# Side-chain swaps in a minibinder for a DUF4240 protein

The target is a DUF4240 domain-containing protein from Chitinophaga.

Target sequence: MNMQAIFDHFNTHQEIPVDDVTWMIANKLEVYNALQVRTNRNFAIRLLASLVDLRKTYMHDIGIQDIAFGCLMVALHRQIGDCLLVWKAKNTDFDTYCGVDIELVPFMGLPATIAYLKTNTDPDAAKALTYIAGCDEEEDFGDLDRYYAHNDQHWFMTM

Starting binder sequence: MRSRAELKQIIREFIEEHGGDPSDELVEAFRQWMAENPDFSPEERAILEALLAKLERRIRLYR

Folding the sequences together gives this model.
């Protein structure tokens, strides 16, 4: 199993098999490195969706760290509307809500994220805004540039 | 002395072991466990209490 074979299958069939997902959560740094070489937003979105679906079905097979990993792969493509996909993934269940880093949601920065969420009619945008409004900017977000400068070192990338 | 990041990880592990239902009882269970654990320093306890206070507020929003 390698990233080229996984990408080839995805490009051909528009799917990520369970075995490929299982391999990728065991090889997160290889996935990260491959997506840094050649970005693929549609793949990252499908990976996150697959992780969420598998956690809902086989909770003990997909940890909080694996959902956070998928969120990072989406966040790194820097498309502002994907902040809601990350927020929704954080809300997969109570444990992911508590454990997935809130820093993954405002990957485009707090001002841009808040502005986007204020104009979005999805009910989850209002929920995300309420959560973020209750955060302390310094304590909960700190320096977002520093957070995203060392993506191979996050707690969820090494587990 | 453990870092704030390491203390956050301890909370995540506790949630995964004891969570599943959104309740204030989770936070109280952690406080009881923390109070009975001799390995936390006063500085570490202060950081954990601040993190737990945030968790309590966020649990209320989840409901």
């Amino acid at each position: 199993m390698n990233m080229q074979a996984i990408f080839d299958h995805f490009n051909t069939h528009q799917e990520i098999p369970v075995d490929d997902v299982t391999w990728m959560i065991a090889n997160k740094l290889e996935v990260y490195n491959a997506l840094q070489v050649r970005t693929n937003r549609n793949f990252a979105i499908r990976l996150l969706a697959s992780l969420v679906d598998l956690r809902k079905t086989y909770m003990h097979d997909i940890g909080i760290q694996d959902i956070a990993f998928g969120c990072l792969m989406v966040a790194l493509h820097r498309q502002i509307g994907d902040c809601l996909l990350v927020w929704k993934a954080k809300n997969t269940d109570f444990d992911t809500y508590c454990g997935v880093d809130i820093e993954l949601v405002p990957f485009m920065g707090l001002p841009a994220t808040i502005a986007y969420l204020k104009t979005n009619t999805d009910p989850d945008a209002a929920k995300a805004l309420t959560y973020i409004a209750g955060c302390d900017e310094e304590e909960d977000f700190g320096d977002l540039d520093r957070y995203y400068a060392h993506n191979d070192q996050h707690w969820f990338m090494t587990m | 002395m453990r870092s704030r990041a390491e203390l956050k990880q301890i909370i995540r592990e506790f949630i995964e072991e004891h969570g599943g239902d959104p309740s204030d009882e989770l936070v109280e269970a952690f406080r009881q466990w923390m109070a009975e654990n001799p390995d936390f320093s006063p500085e570490e306890r202060a950081i954990l209490e601040a993190l737990l206070a945030k968790l309590e507020r966020r649990i209320r929003l989840y409901r």

All structures and effects described here are computed predictions, not measurements, and real binding may differ.

## Round 1

Problem: Do asparagine in place of Gln9 and threonine in place of Asp21 leave the binder's predicted affinity intact?

Solution: Yes, predicted affinity is about level with that of the parent, the best design so far. In helix 1, Asn9 only grazes the target, as Gln9 does. The loop residue Asp21 skims target Phe94, whereas Thr21 rests against it and hydrogen-bonds to target Asp95. Binder Arg12 loses its hold on target Gly99, perhaps offsetting the gains. The starting design remains the parent.

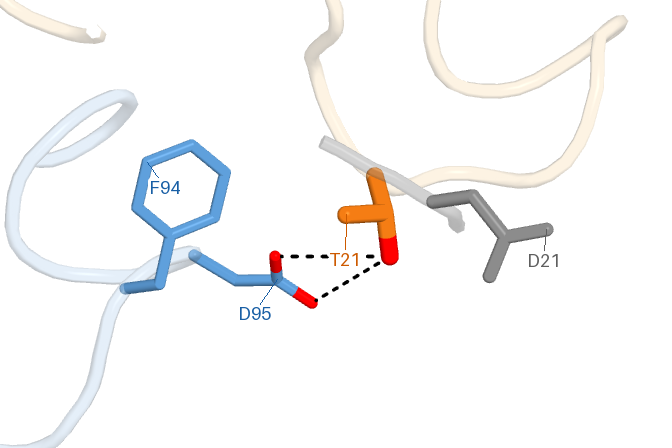
Threonine in place of Asp21 near target Phe94 and Asp95, with the old binder overlaid on the new pose (old side chain gray, new orange, target residues blue). Only one of the repeated predictions is pictured each time, with dashes for its possible hydrogen bonds; the text counts only contacts that most of the models share.

## Round 2

Problem: Do arginine in place of Leu26 and phenylalanine in place of Trp33, both in helix 2, improve predicted binding, or are they a liability?

Solution: They are a predicted liability and are dropped. Arg26 keeps leucine's contact with target Phe94 and adds a salt bridge to target Asp95, but binder Ile15 and Gly20 lose touch with that aspartate. The new bridge may displace better contacts. Position 33 never steadily meets the target, though a change there could affect the fold.

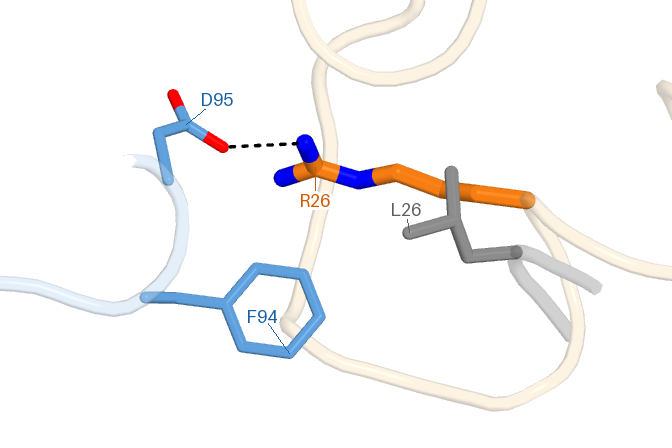
Arginine in place of Leu26, with target Phe94 and Asp95.

## Round 3

Problem: True or false: histidine in place of Glu16 and leucine in place of Ile59 would boost predicted affinity.

Solution: False; predicted affinity falls sharply, and the parent stays. There, Glu16 in helix 1 lies against target Ile64, and Ile59 in helix 3 against target Phe94. The variant cannot be placed reliably, so neither swap can be singled out.

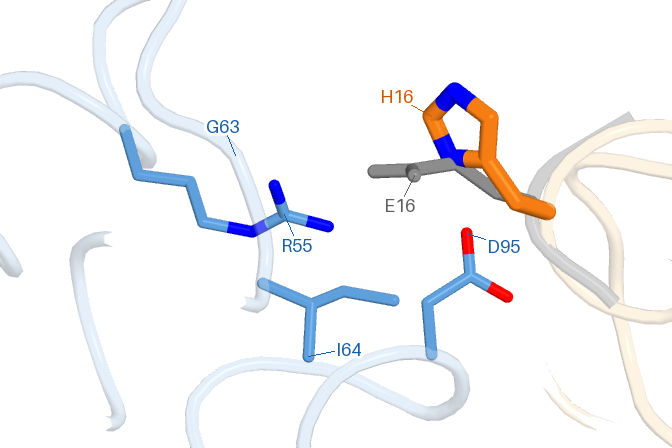
Histidine in place of Glu16, with target Arg55, Gly63, Ile64 and Asp95.

## Round 4

Problem: Is a variant with arginine in place of both Glu16 and Leu26 expected to bind worse?

Solution: Yes, far worse in the model, so it is discarded. Position 16 leaves target Ile64 for target Trp155, while binder Arg12 loses target Gly99 and Trp155. Arg26 bridges to target Asp95 but gives up target Phe94. New salt bridges apparently cannot make up for the disturbed packing.

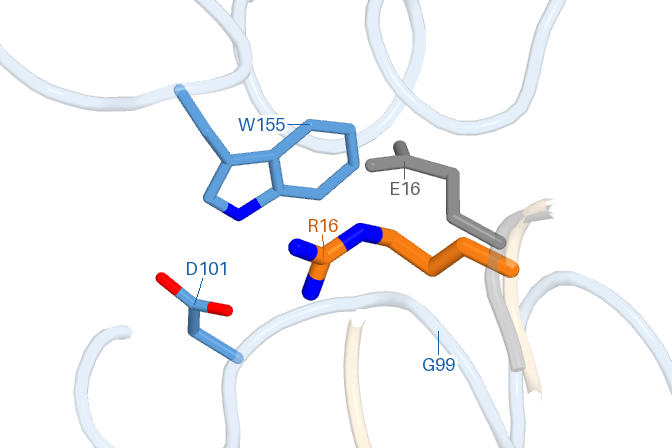
Arginine in place of Glu16 near target Gly99, Asp101 and Trp155, with the old binder overlaid on the new pose.

## Round 5

Problem: Do tyrosine in place of Glu16 and arginine in place of Lys54 leave predicted affinity intact?

Solution: No, predicted affinity drops steeply, and the parent stands. Tyr16 loses target Ile64 and finds no lasting partner. In helix 3, Lys54 pairs with target Glu139 and Asp140; Arg54 keeps only the Asp140 bridge and leans on target Asp136. Keeping a charge does not guarantee keeping its partners.

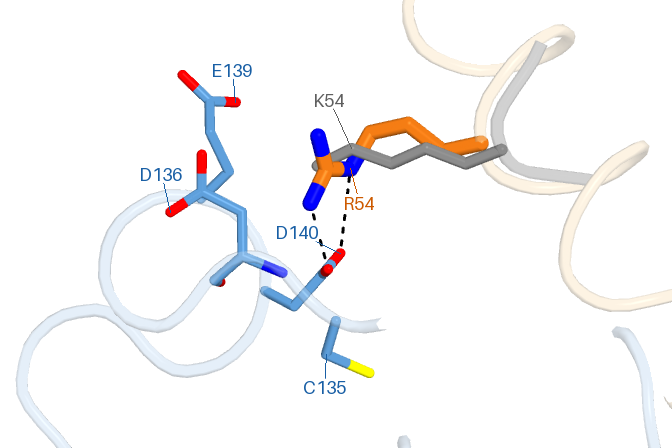
Arginine in place of Lys54, with target Cys135, Asp136, Glu139 and Asp140.

## Round 6

Problem: Do glutamate in place of Gln9 and phenylalanine in place of Arg12 improve predicted binding, or are they a liability?

Solution: They are a severe predicted liability and are not kept. The parent's Arg12, in helix 1, touches target Trp155, hydrogen-bonds to the target's Gly99 backbone and pairs with target Asp101. A rigid ring may fit poorly there, or the acidic target may disfavor Glu9. With no dependable pose, the cause stays open.

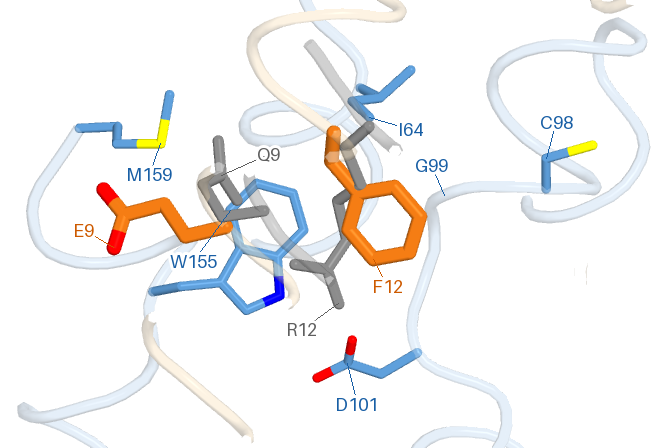
Phenylalanine in place of Arg12 and glutamate in place of Gln9, with target Ile64, Cys98, Gly99, Asp101, Trp155 and Met159.

## Round 7

Problem: True or false: valine in place of Ile15 and phenylalanine in place of Arg58 would raise predicted affinity.

Solution: False; predicted affinity plunges, no credible pose emerges, and the parent stays. Ile15 in helix 1 covers target Asp95 and Cys98, which the shorter valine may struggle to reach. Arg58 in helix 3 lies along target Tyr97 and Tyr131 and pairs with target Asp140. Phenylalanine cannot supply that charge.

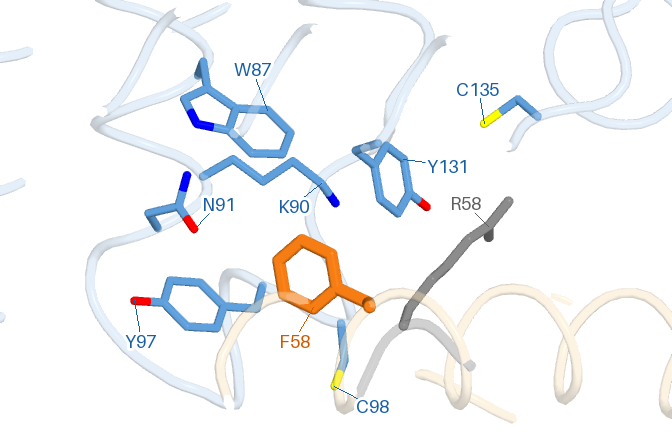
Phenylalanine in place of Arg58, with target Trp87, Lys90, Asn91, Tyr97, Cys98, Tyr131 and Cys135.

## Round 8

Problem: Is a variant with glutamate in place of Arg4 and lysine in place of Arg57 expected to bind worse?

Solution: Yes, much worse by prediction, and it is set aside without a trustworthy pose. Arg4 in helix 1 hovers near target Glu139 and Asp140, so a negative charge there is plausibly repelled. Arg57 in helix 3 has no stable target contact to lose.

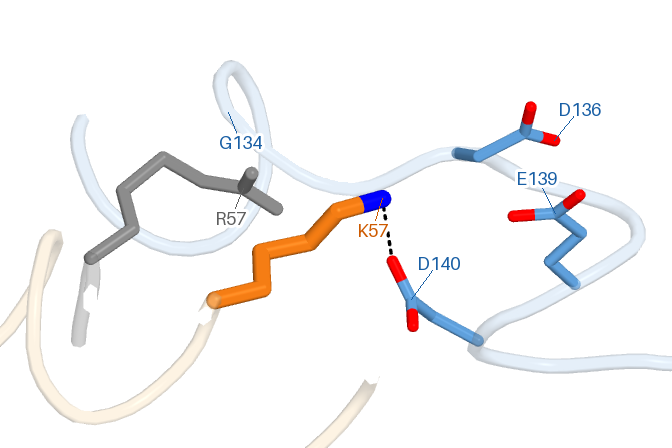
Lysine in place of Arg57, with target Gly134, Asp136, Glu139 and Asp140.

## Round 9

Problem: Do aspartate in place of Gly20 and isoleucine in place of Leu61 leave predicted affinity intact?

Solution: No, predicted affinity drops, and the parent is retained. The loop backbone at Gly20 hydrogen-bonds to target Asp95. Asp20 loses that bond and brings a like charge nearby. This probably outweighs the firmer contact with target Thr130 that Ile61 makes in helix 3.

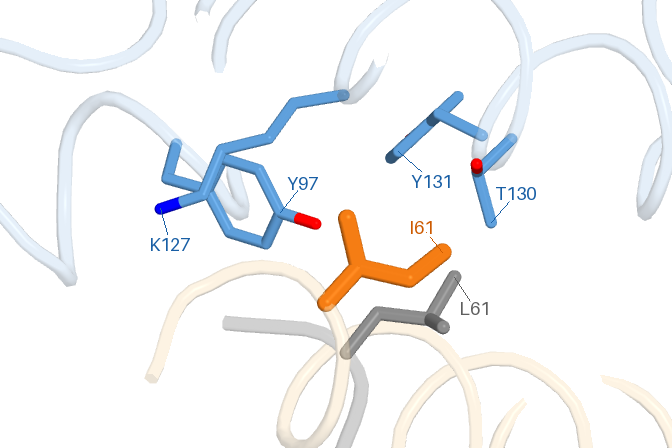
Isoleucine in place of Leu61, with target Tyr97, Lys127, Thr130 and Tyr131.

## Round 10

Problem: Do leucine in place of Lys54 and phenylalanine in place of Leu61 improve predicted binding, or are they a liability?

Solution: They are a major predicted liability, so the parent stays. The pose is uncertain, but leucine cannot form lysine's salt bridges to target Glu139 and Asp140. Leu61 only brushes target Tyr97, Thr130 and Tyr131, and a ring might crowd them.

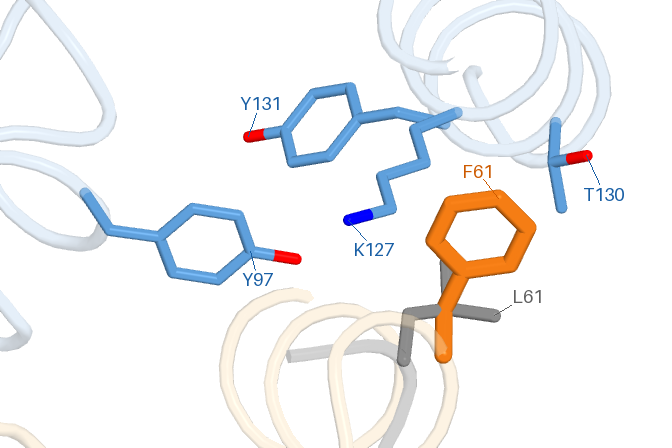
Phenylalanine in place of Leu61, overlaid on the parent's pose, with target Tyr97, Lys127, Thr130 and Tyr131.

## Round 11

Problem: True or false: methionine in place of Arg4 and phenylalanine in place of Tyr62 would boost predicted affinity.

Solution: False; predicted affinity goes far down, and both swaps are dropped. Near the binder's tail, Phe62 still nestles against target Asp93, Phe94 and Tyr97, but lacks the hydroxyl for tyrosine's hydrogen bond to the Phe94 backbone. Met4 removes a positive charge near target Glu139 and Asp140. Either loss could matter.

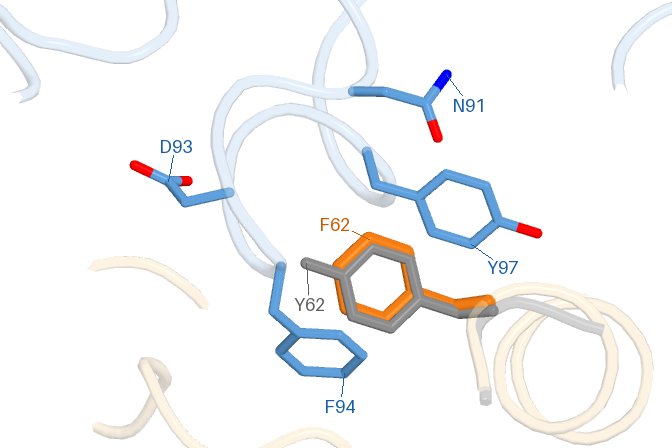
Phenylalanine in place of Tyr62, with target Asn91, Asp93, Phe94 and Tyr97.

## Round 12

Problem: Is a variant with lysine in place of Arg57 and glutamine in place of Arg63 expected to bind worse?

Solution: No, it is predicted to bind better and becomes the parent. Neither arginine holds the target steadily. Lys57 hydrogen-bonds to the target's Gly134 backbone, and the terminal Gln63 skims target Lys127, where removing a positive charge may ease repulsion. Binder Arg58 loses its packing against target Tyr97. Since Lys57 is tolerated here, Glu4 is the likelier culprit in round 8.

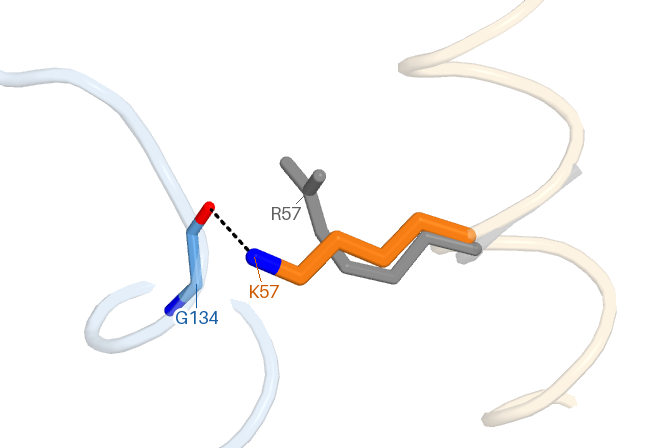
Lysine in place of Arg57, with target Gly134.

## Round 13

Problem: Do methionine in place of Glu16 and tryptophan in place of Arg58 leave predicted affinity intact?

Solution: No, predicted affinity collapses, leaving no reliable pose, and the parent stands. Glu16 normally meets target Ile64, while Arg58 lies against target Tyr131 and pairs with target Asp140. As in round 7, an aromatic ring at position 58 forfeits the salt bridge, though Met16 may share the blame.

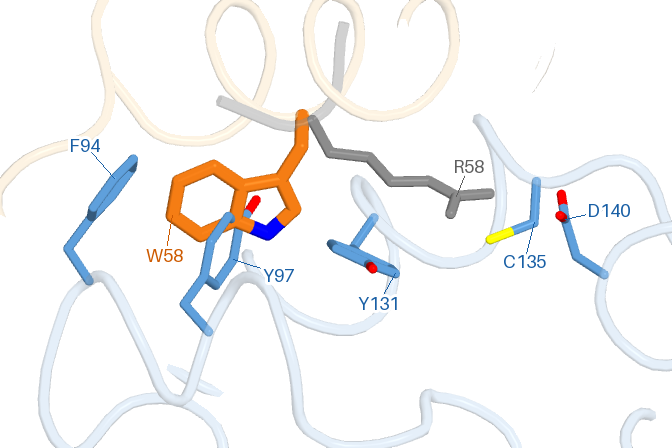
Tryptophan in place of Arg58, overlaid on the parent's pose, with target Phe94, Tyr97, Tyr131, Cys135 and Asp140.

## Round 14

Problem: Do asparagine in place of Lys54 and lysine in place of Gln63 improve predicted binding, or are they a liability?

Solution: They are a large predicted liability and are discarded. No convincing pose is found. Short, neutral asparagine cannot reproduce the salt bridges to target Glu139 and Asp140, and Lys63 may restore an unwelcome positive charge near target Lys127.

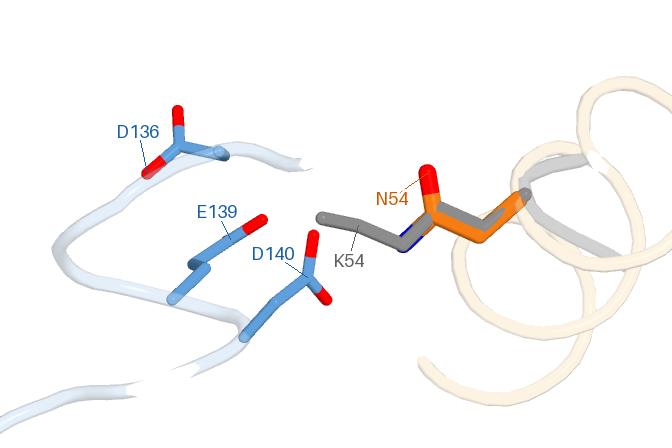
Asparagine in place of Lys54, overlaid on the parent's pose, with target Asp136, Glu139 and Asp140.

## Round 15

Problem: True or false: tyrosine in place of Asp21 and arginine in place of Tyr62 would raise predicted affinity.

Solution: False; predicted affinity falls a long way, the pose is unresolved, and the parent stays. Tyr62 offers both a ring against target Phe94 and Tyr97 and a hydrogen bond to the target backbone, a combination arginine probably mimics poorly. Asp21 only grazes target Phe94, but a bulky tyrosine could disturb its loop.

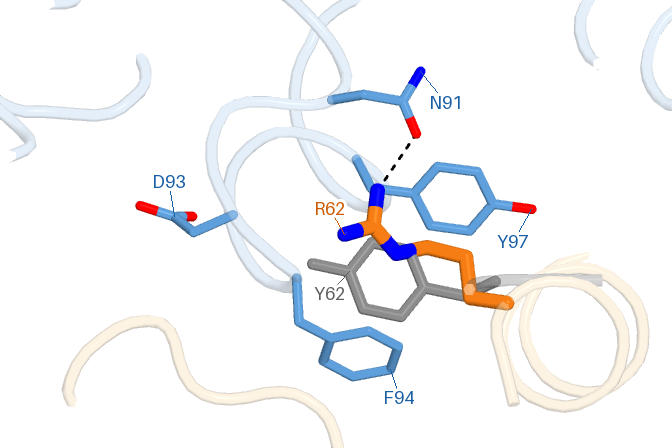
Arginine in place of Tyr62, with target Asn91, Asp93, Phe94 and Tyr97.

## Round 16

Problem: Is a variant with glutamate in place of Ala5 and valine in place of Arg12 expected to bind worse?

Solution: No, predicted binding improves, and this becomes the parent. Val12 gives up arginine's links to target Gly99 and Asp101 but fits against target Ile64 and Trp155. Where Ala5 has no steady partner, Glu5 touches Trp155 and hydrogen-bonds to its backbone. Binder Lys8 and Gln9 also close in on it, although Lys54 loses its bridge to target Glu139. A compact residue at position 12 may let helix 1 settle closer, but the two swaps share the credit.

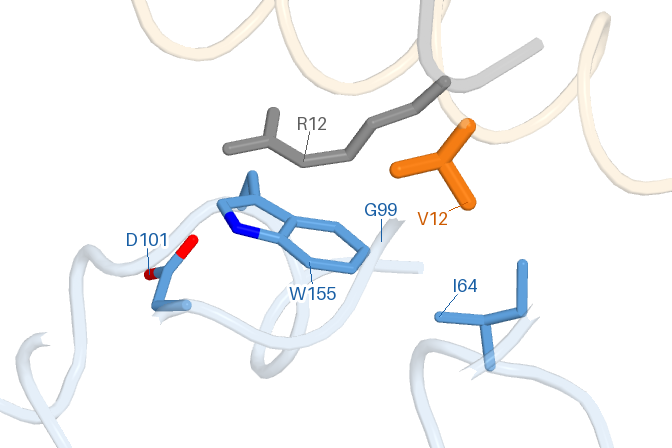
Valine in place of Arg12, with target Ile64, Gly99, Asp101 and Trp155.

## Round 17

Problem: Do arginine in place of Lys8 and tyrosine in place of Pro22 leave predicted affinity intact?

Solution: No, predicted affinity drops heavily, and the parent remains. Arg8 in helix 1 keeps lysine's contact with target Trp155 and adds bonds to target Gly99 and Asp101. Tyr22 touches target Phe94, as proline does, but binder Tyr62 loses its hydrogen bond there. The contacts hardly explain so large a drop; proline's rigidity may support the loop.

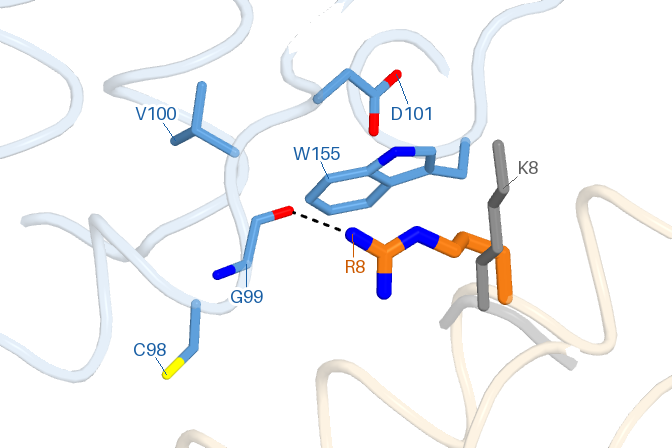
Arginine in place of Lys8, with target Cys98, Gly99, Val100, Asp101 and Trp155.

## Round 18

Problem: Do leucine in place of Gln9 and arginine in place of Lys54 improve predicted binding, or are they a liability?

Solution: They are a predicted liability and are not kept. Gln9 now hydrogen-bonds to target Thr158 and the target's Trp155 backbone, whereas nonpolar Leu9 merely brushes Trp155. Arg54 touches target Asp140 but lacks lysine's salt bridge to it and hydrogen bond to the target's Glu139 backbone. Both swaps sacrifice polar contacts, which likely explains the decline.

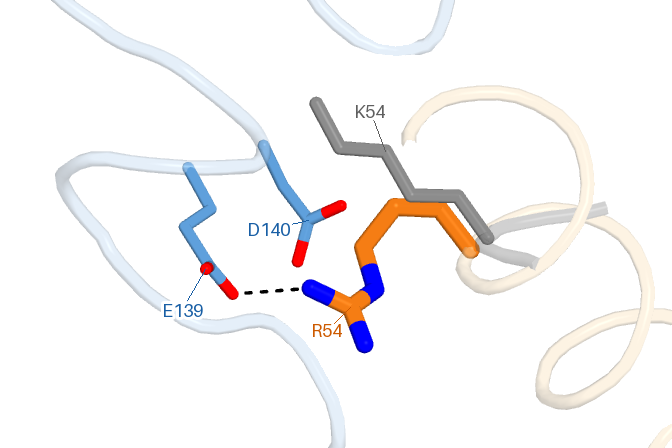
Arginine in place of Lys54, with target Glu139 and Asp140.

## Round 19

Problem: True or false: leucine in place of Glu5 and tryptophan in place of Pro22 would boost predicted affinity.

Solution: False; predicted affinity goes down, and the parent stays. Leu5 still rests on target Trp155 but cannot make glutamate's hydrogen bond. Trp22 retains the contact with target Phe94, yet may loosen the loop, as Tyr22 might. A new bond from binder Lys8 to the target's Gly99 backbone apparently does not compensate.

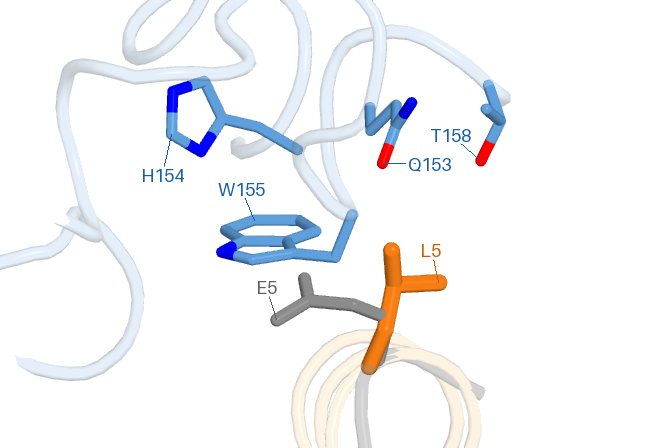
Leucine in place of Glu5, with target Gln153, His154, Trp155 and Thr158.

## The final design

The best design overall comes from round 16 and carries Glu5, Val12, Lys57 and Gln63. It is predicted to bind far better than the starting design, with a confidently modelled interface.

Final binder sequence: MRSREELKQIIVEFIEEHGGDPSDELVEAFRQWMAENPDFSPEERAILEALLAKLEKRIRLYQ

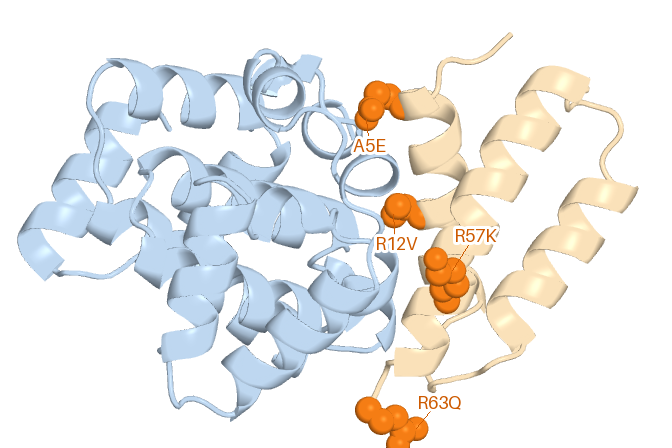
The final complex, with the target pale blue, the binder pale orange and the side chains that differ from the start as orange spheres.

## What this target wants from a binder

Because swaps come in pairs, preferences at single positions are inferences.

Around target Trp155, the predictions favor compact, nonpolar Val12 with hydrogen-bonding Glu5 and Gln9 nearby. Binder Glu16 rests on target Ile64 and, in the final model, pairs with target Arg55. Every variant replacing it fares far worse.

Around target Phe94 and Cys98, they favor nonpolar packing from binder Ile15, Pro22, Leu26, Leu55 and Ile59. Binder Tyr62 contributes both ring and hydroxyl, and Gly20 offers its backbone to target Asp95.

At target Glu139 and Asp140, they favor positive charge: lysine specifically at binder position 54, arginine at 58 and probably arginine at 4. Binder Lys57 and Gln63 help as a pair, though neither is a main contact in the final model.

The predictions argue against acids at binder positions 4 and 20, aromatic rings at 12, 22 and 58, and adding salt bridges at the expense of existing packing and backbone hydrogen bonds.